Mutating a nanobody against a GntR family transcriptional regulator

The starting design is a 120-residue nanobody (VHH) that settles into no reliable position on its target, a GntR family transcriptional regulator from Hyphomicrobiales. Every structure and binding effect described here is a computed estimate, and none has been measured.

Target sequence: MEDVTEEETGEGAVSTAHDDRPAAETLGVDLAPLKKHARLGDLAYDAMKERIVRGAFEPGRKLTVRAVADALGVSSTPARDALNRLATEGALVYSGPKTVIVPYLTMPALEEITTMRLALEGVAAERGAANAPADLADSLEALQGEINRGLERRRYADVLWANMEFHFAVYKCCGMPYLLSTIETLWLRIGPSFHDLYPEFAIQKYGVHNHEVVMESLREGDNRAVRAAFENDIRDGYRRLRQAIRARAE

Starting nanobody sequence: EVQLVESGGGLVQAGGSLRLSCAASGFSISDYMSTWYRQAPGKEREWVAAILISGITQYADSVKGRFTISRDNSKNTVYLQMNSLKPEDTAVYYCNVEDEDDGPDSPNYWGQGTQVTVSS

Structure prediction before any mutation:
Amino acid sequence: MEDVTEEETGEGAVSTAHDDRPAAETLGVDLAPLKKHARLGDLAYDAMKERIVRGAFEPGRKLTVRAVADALGVSSTPARDALNRLATEGALVYSGPKTVIVPYLTMPALEEITTMRLALEGVAAERGAANAPADLADSLEALQGEINRGLERRRYADVLWANMEFHFAVYKCCGMPYLLSTIETLWLRIGPSFHDLYPEFAIQKYGVHNHEVVMESLREGDNRAVRAAFENDIRDGYRRLRQAIRARAE
Amino acid sequence: EVQLVESGGGLVQAGGSLRLSCAASGFSISDYMSTWYRQAPGKEREWVAAILISGITQYADSVKGRFTISRDNSKNTVYLQMNSLKPEDTAVYYCNVEDEDDGPDSPNYWGQGTQVTVSS
């Protein structure tokens, strides 16, 4: 249907018809036509991104184009495109032509990502709290229940998934979609490393305490206290990840 | 009969260049992805670079910016241009050709290898 017989643009033959187009309808720069059917690649990317952000894959995990294609029910082309895009973004690293690895977080990356998370997630938390629906604290309590059950059962992947939902339930209320998108990019790079928080984070109950302060502060309408509690949660995670990275380097 | 023959290896001083060739016979290289691997003494074989059917190229971080993979379909040959060579690039380099899809019957062919030695 949209065949490739280029019918027009920039060529003067049917000339007078093309020359009649208002200037506002042209881009004014040369661009190549895009491929059609890129939509499956975008969907595959979004599905894989969601899993990575939510901590479904630990550092060092190998993923193949075939395994991803099979899991998503797509051919290898959109799966390869998704993995290539994630590798370009730094969430995955090639170890072969069809194989990527979830990278281990380096100390410089931890420092930079944490600095950005404190600034950006702090703003999202404060604004999100200010715009929160009346039942947000009750929704967070349900998510905290899922976290607590996962901790009791040592099902840390479930804990990470519910923890991500806890954070983003507040952040998505911030009314700043560019900020939210940027925060998701940070979680894309750091999310798998949150596996290194456990079991020590569970034993010390750092995350549980900070989340209790979030819910309390939300109920009291204290938006700055909500922000401070998320910032403390981020700092606690940073300290544990720093220890884990240093221990691995030995 | 399917064959991959690597050539172009040798001894070169650090900072120098070499161009490896992998000539294929018995099939059309344009139907497959082509890959270079290398193996240093006492180490596992490691991936170096790949060129997909589409012509998209991929590189290991250790060689990105220094090595360039290319393909000439009319000569049925894959190349690896190696610039700014370092002693750690010393290895036997192997050409590999395989289907981009990991089907159970996918062909997977290897050459015999060509030695690259980079002296300091």

Residues are numbered sequentially along each chain, not by an antibody scheme. CDR1, CDR2 and CDR3 are the nanobody's variable loops. Each variant is made from, and compared with, the working design, meaning the best one so far.

1. In which direction do E98G and D101S together push predicted binding? Downward. These mutations remove two negative charges from the binder's CDR3, and glycine also allows the backbone more freedom. Neither version docks convincingly, so contacts cannot explain the decline or assign it to one mutation. The starting sequence remains the working design.

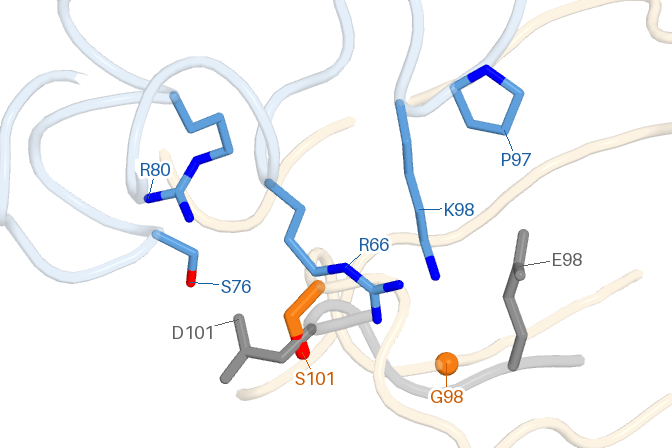
E98G and D101S are shown with target Arg66, Ser76, Arg80, Pro97 and Lys98, with old side chains in gray, new ones in orange and target residues in blue. Only one of the repeated predictions is pictured each time, with dashes for its possible hydrogen bonds; a bond that most other predictions lack is treated as absent in the text.

2. How, does L52Q change modelled binding? It boosts it greatly. The nanobody now takes up a defined position, in which Gln52 of CDR2 rests against target Arg80 and hydrogen-bonds to target Asn84, both helical residues. Glutamine can pack much as leucine does, but its amide tip also offers hydrogen bonds, which probably suits this polar surface. L52Q enters the working design.

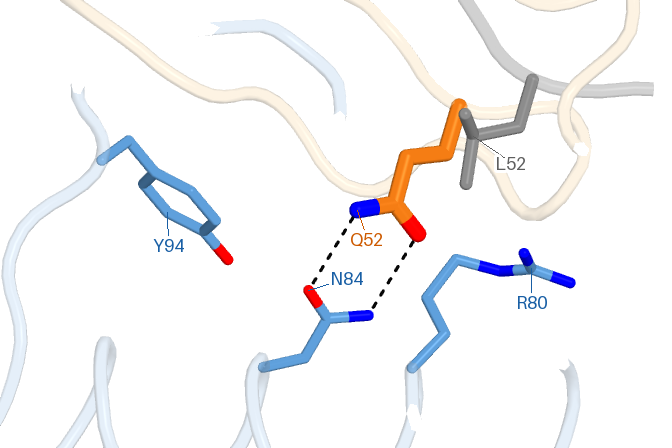
L52Q is shown with target Arg80, Asn84 and Tyr94.

3. Is T57V expected to improve, impair or maintain binding? It likely maintains it. The mutation replaces a hydroxyl with a methyl group in CDR2 while preserving the branched shape. Neither threonine nor valine makes a lasting contact with the target, so there seems little to gain or lose. The working design keeps Thr57.

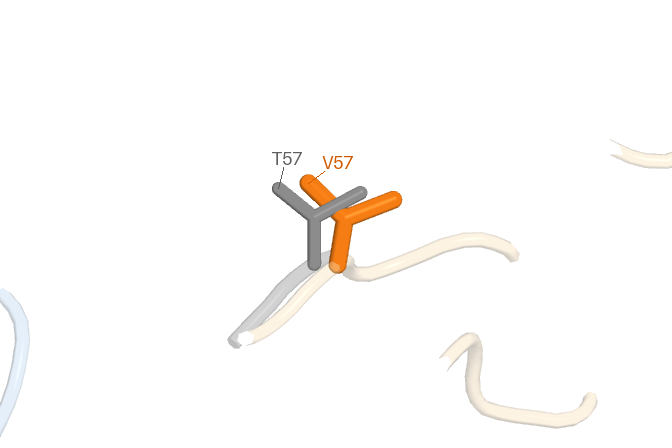
T57V is shown, with no target residue near enough to draw.

4. D99L with D101G: keep or toss, going by predicted binding? Toss, because it worsens sharply. In the working design's CDR3, Asp99 has a backbone hydrogen bond with target Lys98, while Asp101 hydrogen-bonds to target Ser76 and forms a salt bridge with target Arg80. The variant has no dependable placement. Removing two acids beside these basic residues plausibly unmoors the loop, although the two mutations' shares cannot be separated.

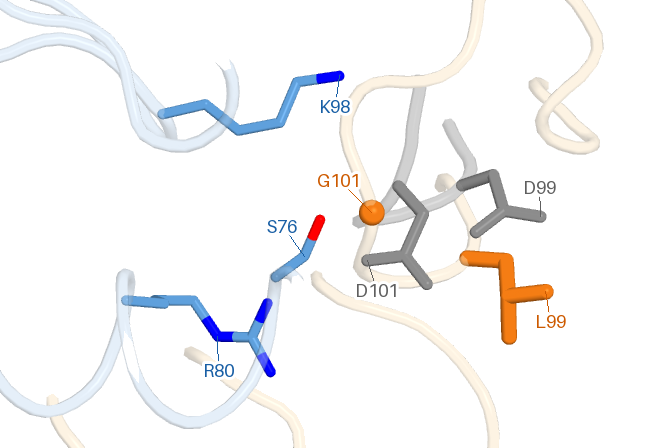
D99L and D101G are shown with target Ser76, Arg80 and Lys98.

5. What verdict describes the computed effect of Y59F on binding? Negligible. Tyr59 in CDR2 only grazes target Tyr94, and phenylalanine does the same. The hydroxyl that distinguishes the two rings therefore appears to contribute little. The working design is unchanged.

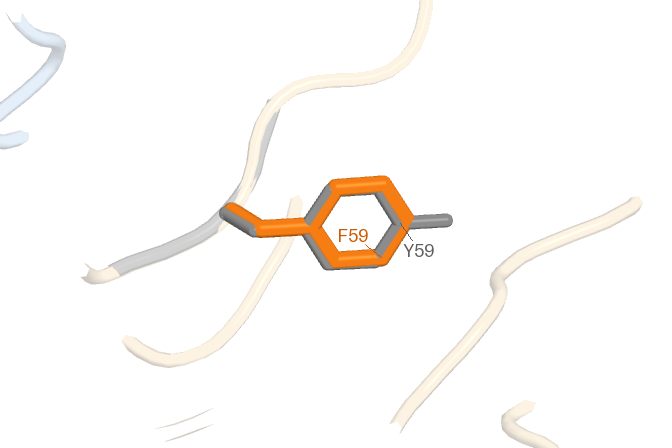
Y59F is shown, with no target residue within drawing range.

6. Which way do M33V and D101Q move predicted binding? Steeply downward. Met33 in CDR1 had lain against target Pro97 and Lys98, and binder Asp101 had engaged target Ser76 and Arg80, but the variant no longer docks reliably. Valine has less reach than methionine, and glutamine lacks aspartate's charge. Either loss, or both, could be responsible, and neither mutation is kept.

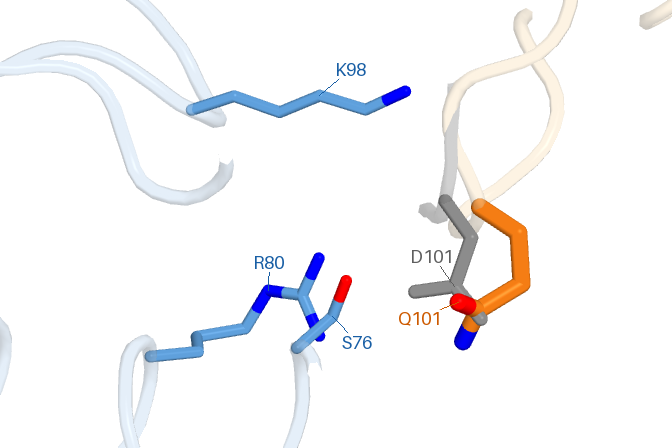
D101Q is shown with target Ser76, Arg80 and Lys98.

7. Briefly, what does A50Y do to modelled binding? It erodes it severely. Ala50 in CDR2 fits against target Pro97, whereas tyrosine touches target Tyr94 and Gly96 as well, and binder Asp102 gains a contact with target Lys98. However, binder Gln58 loses its hydrogen bond to the target's Pro97 backbone, binder Glu100 its backbone hydrogen bond with Lys98, and binder Asp101 its salt bridge with Arg80. The large ring probably disturbs a close fit, so touching more residues locally can cost more than it earns. Ala50 stays.

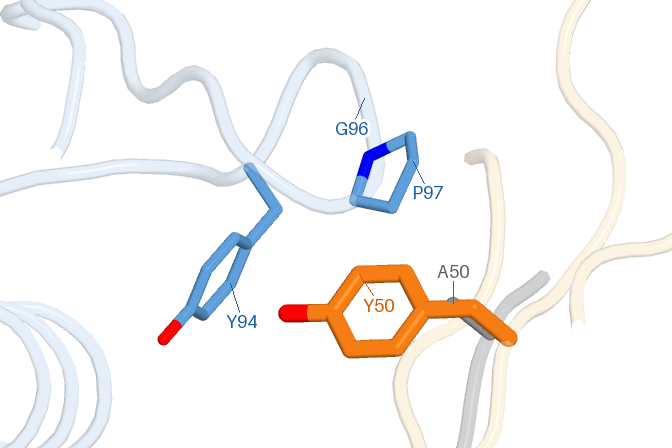
A50Y is shown with target Tyr94, Gly96 and Pro97.

8. Should D101E be expected to strengthen, weaken or preserve binding? It likely preserves it. The longer acid in CDR3 retains the hydrogen bond to target Ser76 but gives up the salt bridge with target Arg80. That bridge thus seems dispensable, at least while the negative charge and the serine contact remain. With no clear gain, the working design keeps Asp101.

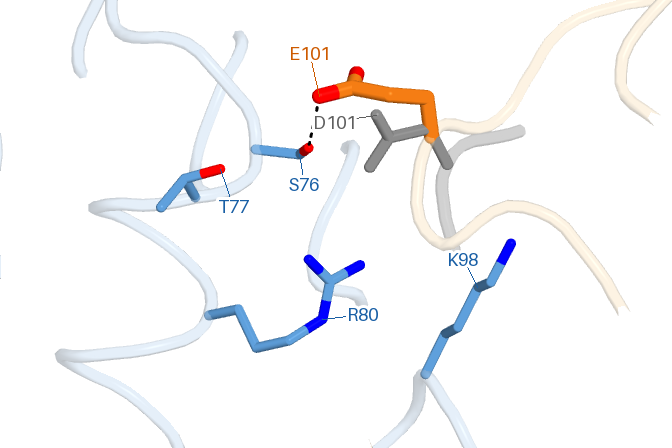
D101E is shown with target Ser76, Thr77, Arg80 and Lys98.

9. M33V with E100Y: keep or toss? Toss, as predicted binding is far worse. Glu100 in CDR3 had packed against target Arg80, formed a salt bridge with it and made a backbone hydrogen bond with target Lys98. Tyrosine instead lies among target Leu83, Tyr94, Lys98 and Val100, hydrogen-bonding to Tyr94, while binder Val33 hardly reaches the Pro97 and Lys98 that methionine covered. The whole nanobody shifts. Its Gln52 picks up target Tyr94 and the Pro97 backbone, and its Ile53 meets Arg80, but its framework Trp47 loses contact with target Tyr94, Ser95 and Gly96. The new contacts apparently fail to replace the old, though neither mutation can be blamed alone.

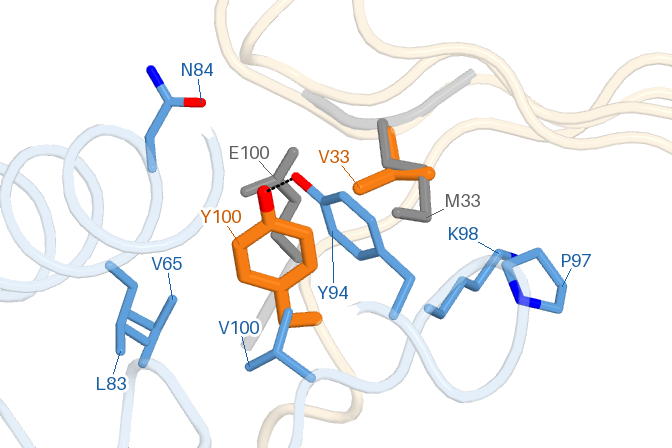
M33V and E100Y are shown with the old binder laid onto the new pose, alongside target Val65, Leu83, Asn84, Tyr94, Pro97, Lys98 and Val100.

10. What is the predicted consequence of D101T for binding? Decline. Threonine only brushes target Arg66 and Ser76, making neither aspartate's hydrogen bond to Ser76 nor its salt bridge with Arg80. Since glutamate is tolerated without that bridge, the likelier cost is the lost hydrogen bond, the lost negative charge or both. The working design retains Asp101.

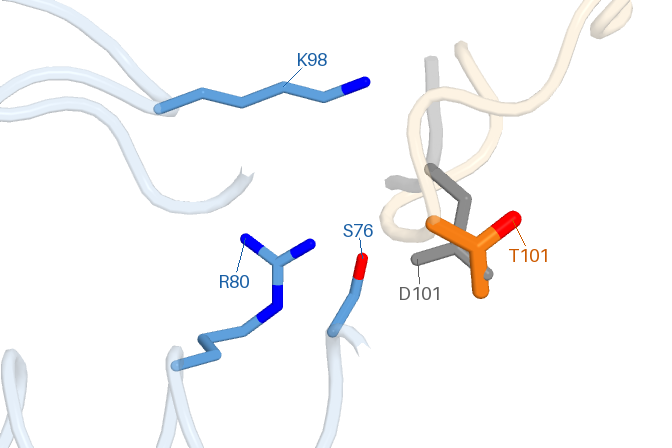
D101T is shown with target Ser76, Arg80 and Lys98.

11. In which direction do S34A and Q52L send computed binding? Far downward. Ser34 in CDR1 has no persistent target contact, whereas binder Gln52 engages target Arg80 and Asn84. With both replaced, the nanobody loses its defined position. The return to leucine is the stronger suspect because it undoes the gain of variant 2, although an effect of S34A cannot be excluded. Both mutations are dropped.

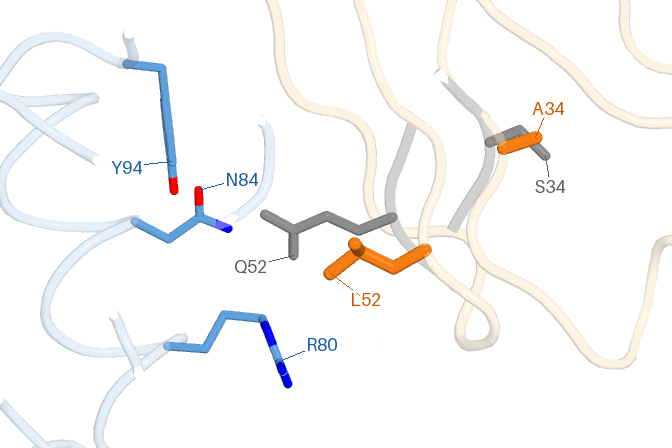
S34A and Q52L are shown with target Arg80, Asn84 and Tyr94.

12. How, in short, do I56Y and Y59S change predicted binding? They boost it. Ile56 in CDR2 simply leans on target Asn84. Tyrosine preserves that packing and adds hydrogen bonds to the Asn84 backbone and to target Thr88, while Ser59 gives up the binder's faint contact with target Tyr94. A longer side chain with a polar tip plausibly suits this helical surface, but the gain belongs to the pair, since neither mutation is tested alone. Both join L52Q in the working design.

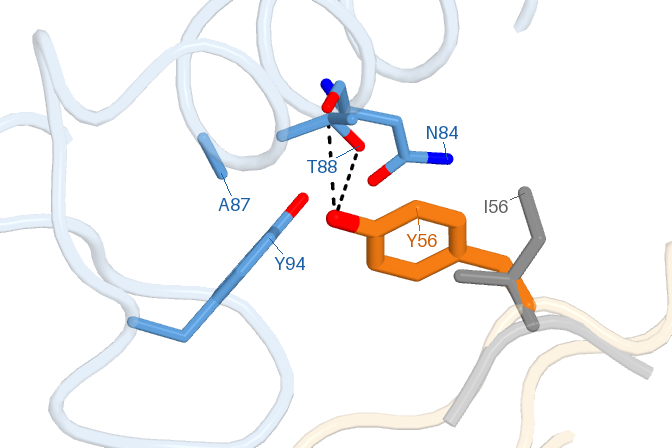
I56Y is shown with target Asn84, Ala87, Thr88 and Tyr94.

13. Are Y56Q and D101T expected to improve, impair or maintain binding? They likely impair it greatly. Binder Tyr56 had bonded to target Asn84 and Thr88, and binder Asp101 to target Ser76 and Arg80, but the variant finds no reliable position. D101T is already unfavorable alone in variant 10, and removing the aromatic ring may weaken a second attachment point. The working design stays as it is.

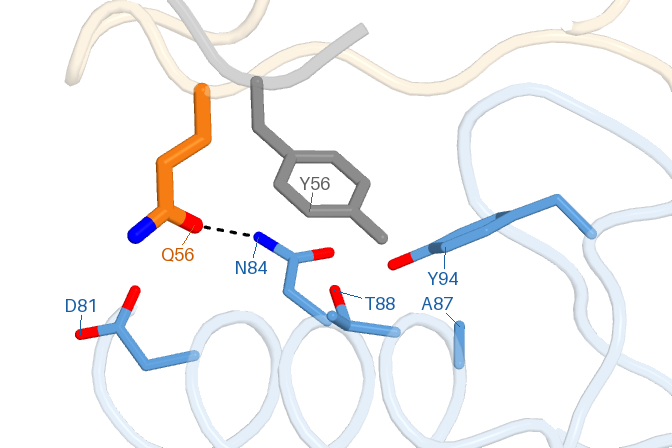
Y56Q is shown with target Asp81, Asn84, Ala87, Thr88 and Tyr94.

14. Y56I with Q58I: keep or toss? Either would do, since modelled binding is about the same. Binder Ile56 still touches target Asn84 but lacks tyrosine's hydrogen bonds. Also in CDR2, Gln58 had packed against target Tyr94 and hydrogen-bonded to the backbone of Gly96 and Pro97, whereas Ile58 packs against Tyr94 and Pro97. Binder Trp47 gains a hydrogen bond to the target's Ser95 backbone. These new contacts may offset the losses, or the lost bonds may be worth less than they appear. The working design keeps Tyr56 and Gln58.

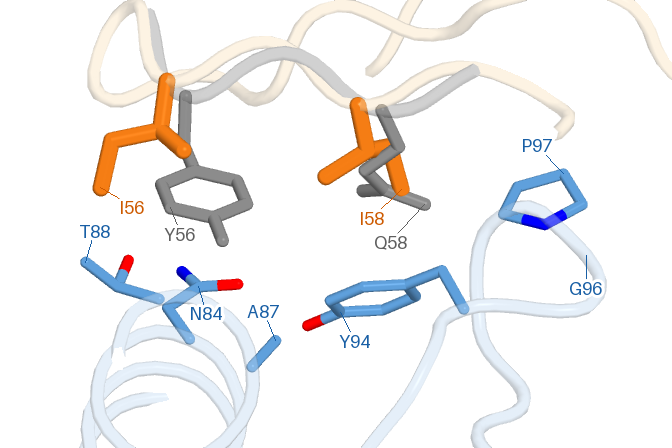
Y56I and Q58I are shown with target Asn84, Ala87, Thr88, Tyr94, Gly96 and Pro97.

15. What word sums up the effect of Q52V on predicted binding? Decline, and a large one. Valine still meets target Arg80 but cannot make glutamine's hydrogen bond to target Asn84. Binder Gln58 also loses its bonds to the target backbone at Gly96 and Pro97, and binder Glu100 loses its backbone bond with target Lys98. Together with the leucine results, this suggests that glutamine's polar tip helps align the wider interface. Gln52 stays.

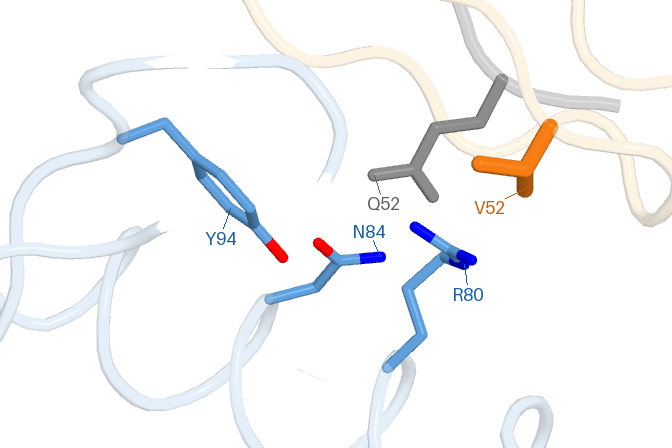
Q52V is shown with target Arg80, Asn84 and Tyr94.

The best design overall is variant 12, which carries L52Q, I56Y and Y59S. It is predicted to bind far better than the starting design, with moderate confidence in the modelled interface.

Final nanobody sequence: EVQLVESGGGLVQAGGSLRLSCAASGFSISDYMSTWYRQAPGKEREWVAAIQISGYTQSADSVKGRFTISRDNSKNTVYLQMNSLKPEDTAVYYCNVEDEDDGPDSPNYWGQGTQVTVSS

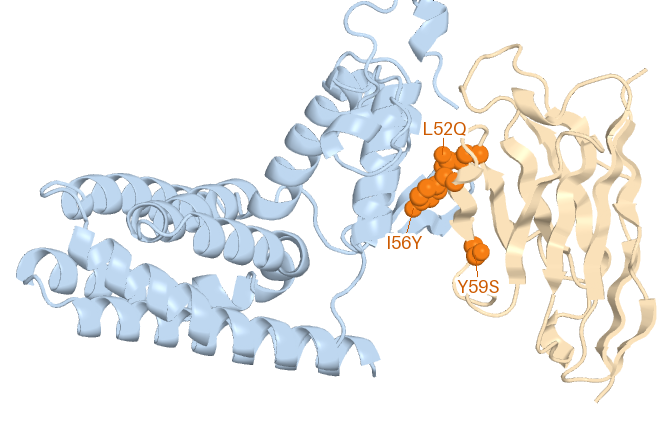
The whole final complex is shown with the target in pale blue, the binder in pale orange and the side chains that differ from the start as orange spheres.

Against the target's helical residues Arg80, Asn84 and Thr88, the predictions favor side chains that both pack and hydrogen-bond. The clearest case is binder Gln52, which does far better than leucine or valine. Tyr56 is favored together with Ser59, although isoleucine at both 56 and 58 does about as well.

Along the target's strand and loop from Tyr94 to Lys98, the favored designs fit closely through binder Met33, Trp47, a small Ala50 and Gln58. They also present an acidic CDR3, from Glu98 to Asp102, to target Arg80 and Lys98, with aspartate or glutamate at binder position 101 reaching target Ser76.

Conservative mutations at binder positions 57 and 59 make little predicted difference. The predictions argue against an aliphatic residue at 52, a bulky ring at 50 and threonine at 101. On the less direct evidence of paired mutations, they also discourage shortening Met33 or stripping acids from CDR3.